Q: The target is thioredoxin-like protein Clot from Setaria: MTVLKVDATLADFSAHFDRLIASPAAASDGKLKLLLFLADREPGSSLTWCPDCNVAEPVIYERLEALQGRDAVLLRAYVGDKPTWRDPAHPWREDPKFGIKGVPTLIRWENGGAAARLGDEEAHLKDKVDALLGVGGN

The starting minibinder is: QSEEELLEYIARQWLRKYRRKRRRAGLSEEEVFAEADRIAENYPDPERFKELFRQFWEEGGDDDQ

Backbone model:
């Protein structure tokens, strides 16, 4: 089981998304496609400025590492610092493909769209993460 | 950051959430520990989480850290 983890910011997200998730080659490679929208890390720290992200990440990564039978791509999308994210005009809040309302948000991407998602009230729940990871196949 | 330091951080975040919930919703300590035990099962080391949560709860006063 291999998980390719790629980090993206506002500046380079579209290029990574097109290459790793949305391109015809990526869409047909049989890999599980995941988007994880997170608060930026604090300087010199593995922790983000958002406690909800910090309590969810260990659950998400544990369940992803436990997954069997399928390679995965995880695109981690950092929303920016707190002022950037709180702007209601934030590009990922307005983008209809994602419509991100909070962090963390975990999305399974399938068939050209968000097939499943977990927001900040669910992304720390092991059973919800397992269900999202298992939706759509074996 | 070590795995232990991260788990301590996580336990403190949940402790803060449940202390606020207890004040607003009137939960007993038994209800708080039951919720914390349920949340602990989401993490790789639930027994260590439970130990830390109870330790920090008994120490008190750490909800802003």
């Amino acid at each position: 089981m291999t998980v390719l983890k790629v980090d993206a910011t506002l500046a380079d997200f579209s290029a990574h998304f097109d290459r790793l998730i949305a391109s015809p080659a990526a869409a047909s490679d049989g890999k599980l496609k995941l988007l994880l929208f997170l608060a930026d890390r604090e300087p010199g720290s593995s922790l983000t400025w958002c406690p909800d992200c910090n309590v969810a990440e260990p659950v998400i990564y544990e369940r992803l590492e436990a997954l069997q039978g399928r390679d995965a791509v995880l695109l981690r999308a950092y929303v920016g610092d707190k002022p950037t994210w709180r702007d209601p005009a934030h590009p990922w809040r307005e983008d209809p493909k994602f419509g991100i309302k909070g962090v963390p948000t975990l999305i399974r991407w399938e068939n050209g769209g968000a097939a499943a998602r977990l927001g900040d009230e669910e992304a720390h729940l092991k059973d919800k993460v397992d269900a999202l990871l298992g939706v759509g196949g074996n | 950051q070590s795995e232990e330091e991260l788990l301590e951080y996580i336990a403190r975040q949940w402790l803060r959430k449940y202390r606020r919930k207890r004040r607003r919703a009137g939960l007993s300590e038994e209800e708080v520990f039951a919720e914390a035990d349920r949340i602990a099962e989401n993490y790789p080391d639930p027994e260590r989480f439970k130990e830390l949560f109870r330790q920090f709860w008994e120490e008190g006063g750490d909800d802003d850290q």

A: All structures and binding outcomes here are computed predictions, not measurements.

Q: I can only afford variants that improve binding. Does Y9F with Y43A qualify?

A: Binder Tyr9 contacts target Leu47 and hydrogen-bonds to Asn54, while binder Tyr43 meets target Val59 and hydrogen-bonds to Val55's backbone. The pair doesn't qualify; predicted binding drops sharply. No reliable pose emerges, possibly because both hydrogen-bonding hydroxyls are gone.

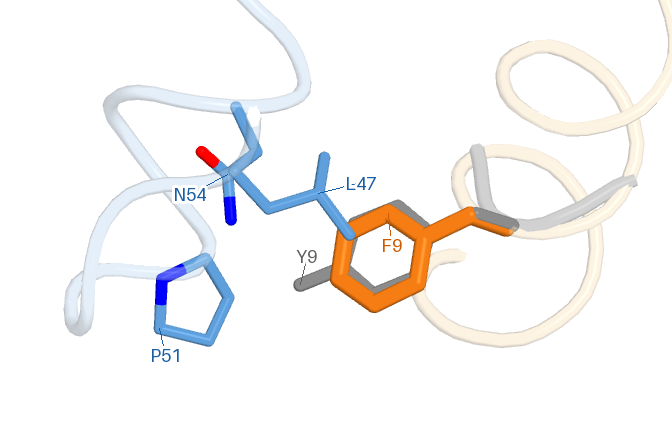
Y9F is overlaid on the earlier pose, with the old side chain gray, the new orange, and target Leu47, Pro51 and Asn54 blue. Throughout, dashed lines are the polar contacts of just the one model drawn; some don't hold up in repeat predictions, and the text doesn't count them.

Q: After Q13Y and L15A, does the binder attach better?

A: Binder Gln13 rests against target Pro51 and Val55; binder Leu15 makes no steady contact. Yes, it is predicted to attach better, and becomes the baseline for further replacements. Tyr13 keeps those contacts and hydrogen-bonds to target Asp52, which loses its salt bridge to binder Lys17. Binder Leu6 gains contact with target Pro58. Tyrosine plausibly suits this nonpolar patch beside an acid, though neither replacement is tested alone.

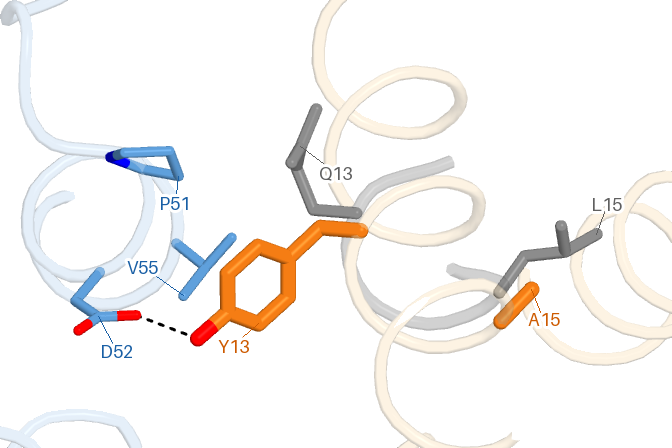
Q13Y and L15A are shown with target Pro51, Asp52 and Val55.

Q: Do Y18F and R54K push affinity up or down?

A: Neither Tyr18, in the binder's first helix, nor Arg54, in its third, steadily touches the target. Predicted affinity goes up, and both replacements join the baseline. The new residues make no steady contact either, so contacts don't explain the gain.

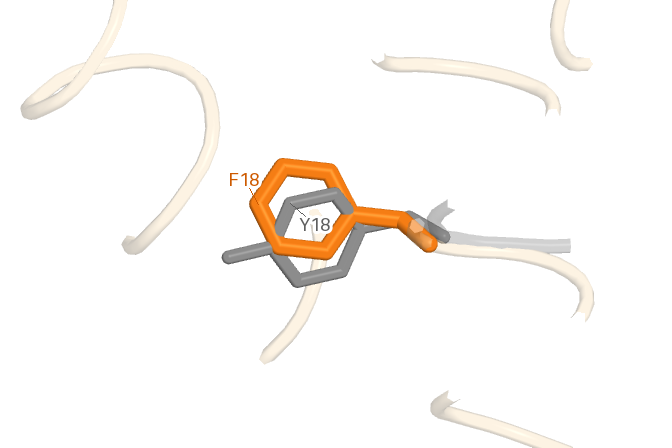
Y18F is shown with no target residue close enough to draw.

Q: Suppose someone swaps in Y43M and G60D. Is that an upgrade?

A: The binder's loop residue Tyr43 holds target Val55 and Val59; its Gly60 has no steady partner. No, it is a large predicted downgrade, with no convincing pose. Methionine cannot reproduce tyrosine's hydrogen bond to the backbone, which may contribute.

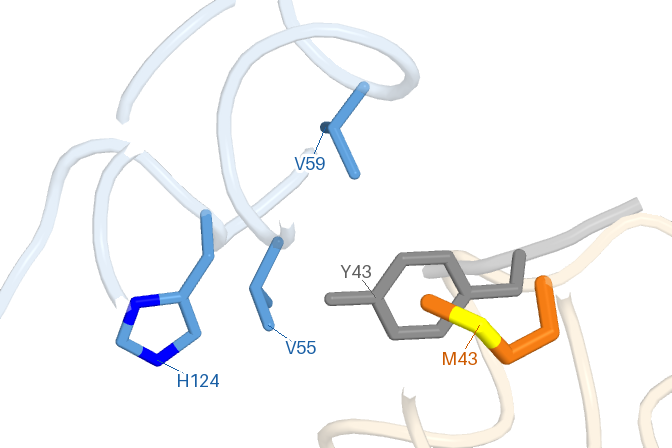
Y43M is shown with target Val55, Val59 and His124.

Q: If we make Y13F and E41P, do we lose affinity?

A: Binder Tyr13 hydrogen-bonds to target Asp52, and binder Glu41 has a backbone hydrogen bond with target Lys126. Yes, predicted affinity falls steeply, and the binder's placement becomes uncertain. Phenylalanine lacks the hydroxyl, and proline may distort the second helix.

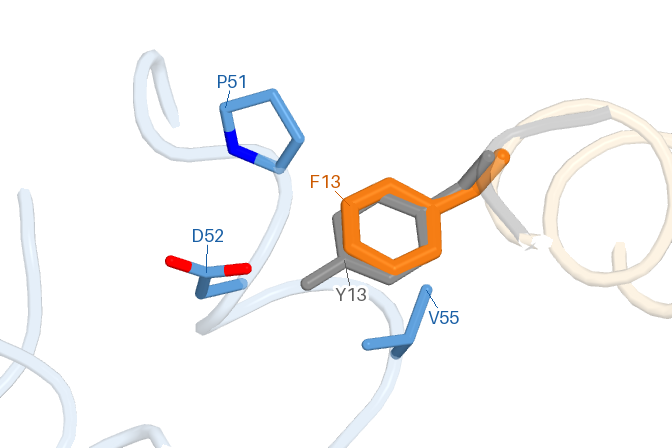
Y13F is shown with target Pro51, Asp52 and Val55.

Q: Does Y13F with N42D qualify as an improvement?

A: Binder Tyr13 bonds to target Asp52; binder Asn42 touches target Leu125 and hydrogen-bonds to Lys126's backbone. It doesn't; computed binding goes far down, leaving no dependable pose. Both new side chains lack hydrogen-bond donors, so both links may break.

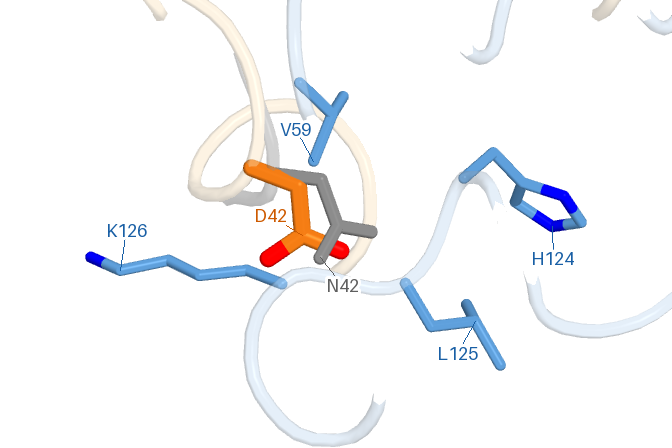
N42D is shown with target Val59, His124, Leu125 and Lys126.

Q: Which way do Y9E and Y13F push affinity?

A: Binder Tyr9 lies against target Leu47, Pro51 and Asn54, and binder Tyr13 engages target Pro51, Asp52 and Val55. Down, according to the prediction. In a different pose, Glu9 touches only target Pro51, while Phe13 meets target Val55 and His124. The lost tyrosine hydrogen bonds may have helped orient the helix.

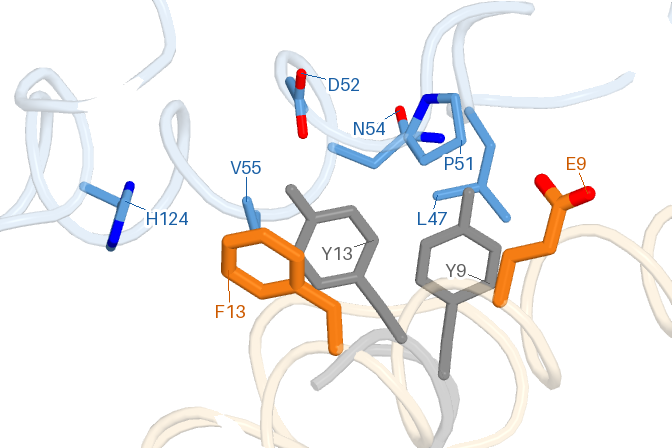
Y9E and Y13F are shown with target Leu47, Pro51, Asp52, Asn54, Val55 and His124.

Q: Would a round with L6Y and Y43W be an upgrade?

A: Binder Leu6 grazes target Leu47, Asn54 and Pro58, while binder Tyr43 bonds to target Val55's backbone. No, the modelled result is a severe downgrade, without a trustworthy pose. The larger rings may fit poorly, and tryptophan places its hydrogen-bond donor differently.

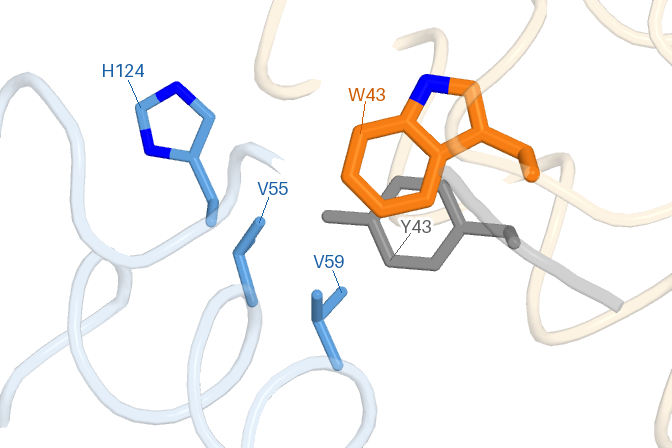
Y43W is shown with target Val55, Val59 and His124.

Q: Do we lose affinity with Y13D and I39F?

A: Binder Tyr13 engages target Pro51, Asp52 and Val55; binder Ile39 just brushes target His124 and Leu125. Yes, expected affinity plunges, and no clear pose remains. Aspartate removes the ring and may repel target Asp52.

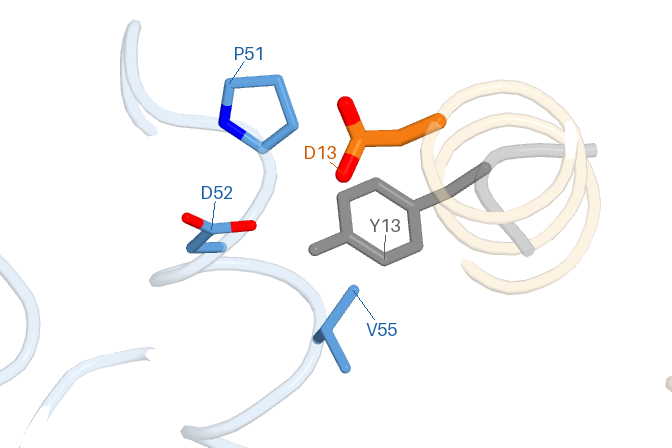
Y13D is shown with target Pro51, Asp52 and Val55.

Q: Does L6M with P44W qualify for my budget?

A: Binder Leu6 only skims target Leu47, Asn54 and Pro58, and the binder's loop residue Pro44 hardly reaches target Glu62. It qualifies; predicted binding goes up, making this the baseline. Met6 settles against target Leu47 and Asn54, Trp44 against target Pro58, and binder Tyr9 gains target Val55. A flexible chain and a broad ring probably turn glancing contacts into firmer packing, though their shares can't be separated.

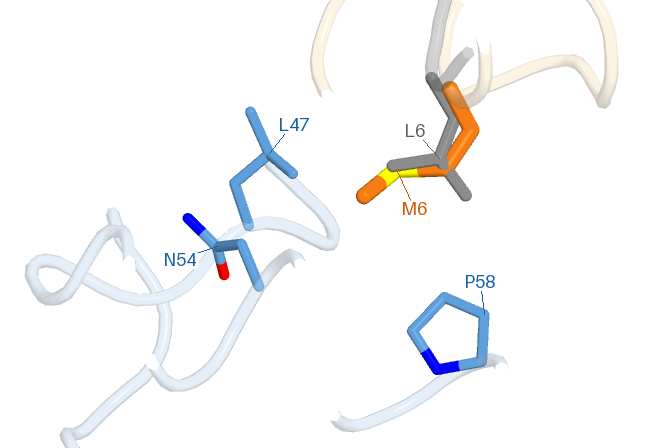
L6M is shown with target Leu47, Asn54 and Pro58.

Q: Does the binder attach better after M6A and Y9L?

A: Binder Met6 and Tyr9 both cover target Leu47 and Asn54. No, it is predicted to attach far less well, with no settled pose. The shorter side chains probably leave that patch exposed, and leucine cannot hydrogen-bond to Asn54.

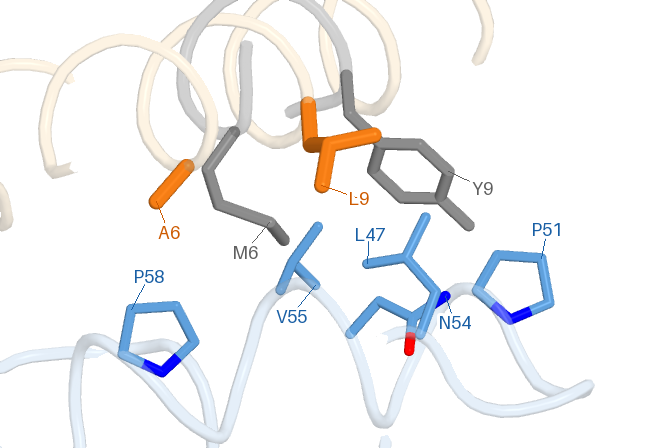
M6A and Y9L are shown with target Leu47, Pro51, Asn54, Val55 and Pro58.

Q: Do Y9F and Y13I move affinity up or down?

A: Binder Tyr9 and Tyr13 hydrogen-bond to target Asn54 and Asp52, respectively. Far down, in the prediction, and the pose is unreliable. Nonpolar bulk alone seems insufficient across these two positions.

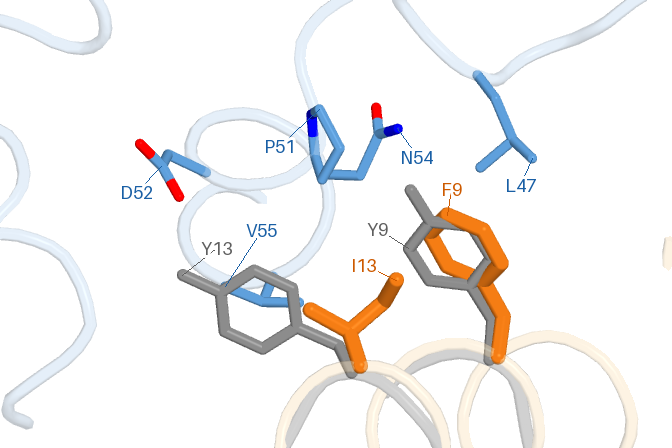
Y9F and Y13I are overlaid on the earlier pose beside target Leu47, Pro51, Asp52, Asn54 and Val55.

Q: Suppose we swap in I39G and N42Q. Is that an upgrade?

A: Binder Ile39 lightly touches target His124; binder Asn42 holds target Leu125 and Lys126. No, it is a major predicted downgrade. Gly39 makes no steady contact, while Gln42 bonds to the backbones of target His124 and Lys126. Binder Trp14 gains target Leu125, but binder Met6 loses target Leu47, and binder Tyr43 loses target Val55 and Val59. A longer amide or a glycine-loosened helix may displace the neighbouring loop.

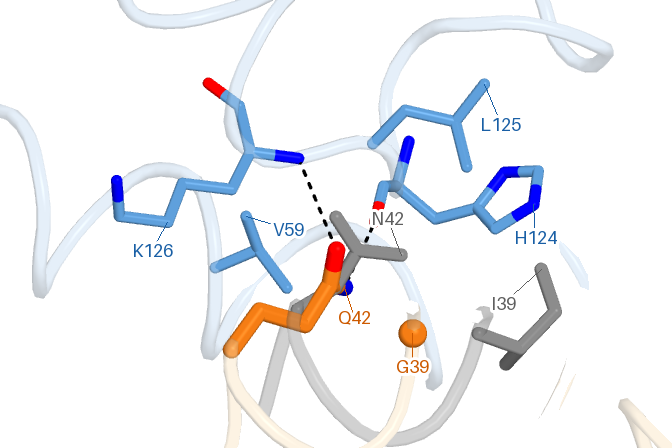
I39G and N42Q are shown with target Val59, His124, Leu125 and Lys126.

Q: If we make N42S and W44P, does affinity fall?

A: Binder Asn42 meets target Leu125 and Lys126, and binder Trp44 covers target Pro58. Yes, computed affinity falls. Ser42 keeps the packing and bonds to the backbones of target His124 and Lys126, but Pro44 merely grazes target Glu62. Uncovering Pro58 is a plausible cost, though this round doesn't isolate it.

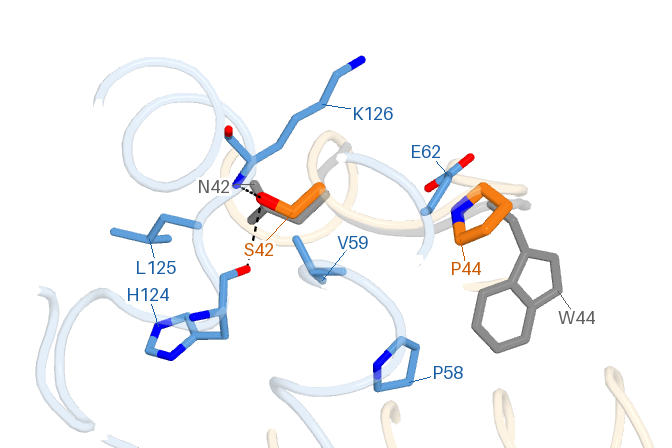
N42S and W44P are shown with target Pro58, Val59, Glu62, His124, Leu125 and Lys126.

Q: Does Y13R with W14R qualify as an improvement?

A: Binder Tyr13 sits against target Pro51, Asp52 and Val55, and binder Trp14 against target His124. It doesn't; predicted binding drops heavily, with no credible pose. Arginine could in principle pair with Asp52, but apparently that cannot offset losing both rings.

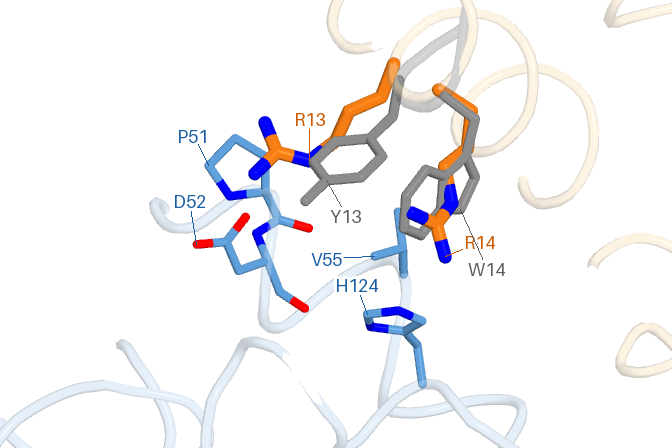
Y13R and W14R are overlaid on the earlier pose beside target Pro51, Asp52, Val55 and His124.

Q: After Y9F and I39F, does the binder attach better?

A: Binder Tyr9 contacts target Leu47 and Val55 and hydrogen-bonds to Asn54; binder Ile39 brushes target His124. No, it is expected to attach much less well, and its placement is uncertain. The missing hydroxyl, the added bulk of Phe39, or both may be responsible.

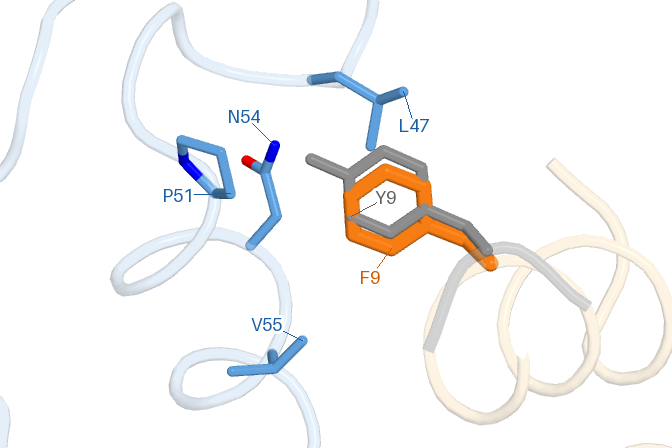
Y9F is shown with target Leu47, Pro51, Asn54 and Val55.

Q: Which design comes out best?

A: The baseline carrying L6M, Q13Y, L15A, Y18F, P44W and R54K, predicted to bind far better than the start: QSEEEMLEYIARYWARKFRRKRRRAGLSEEEVFAEADRIAENYWDPERFKELFKQFWEEGGDDDQ

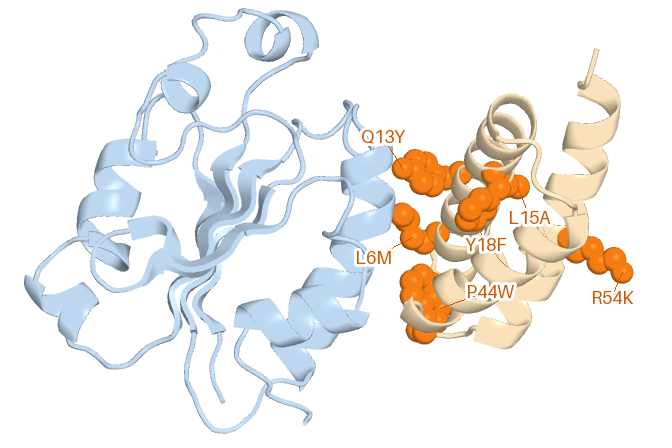
The final complex shows the target pale blue, the binder pale orange, and side chains changed from the start as orange spheres.

Q: What does this target want from a binder?

A: The predictions favor tyrosines at binder positions 9 and 13, combining packing around target Leu47, Pro51 and Val55 with hydrogen bonds to Asn54 and Asp52. Hydrophobic neighbours complete that helix face: Met6 on target Leu47 and Asn54, Ile10 on target Val55, and Trp14 on target His124.

Further along the binder, they favor Asn42's short amide bonding to target Lys126's backbone, Tyr43 bonding to target Val55's backbone, and Trp44's broad ring on target Pro58.

They disfavor replacing the interface tyrosines, putting charges at binder positions 9, 13, 14 or 42, and introducing proline, glycine or a bulky Phe39 into the second helix. Because every round pairs two replacements, each single-position preference remains an inference.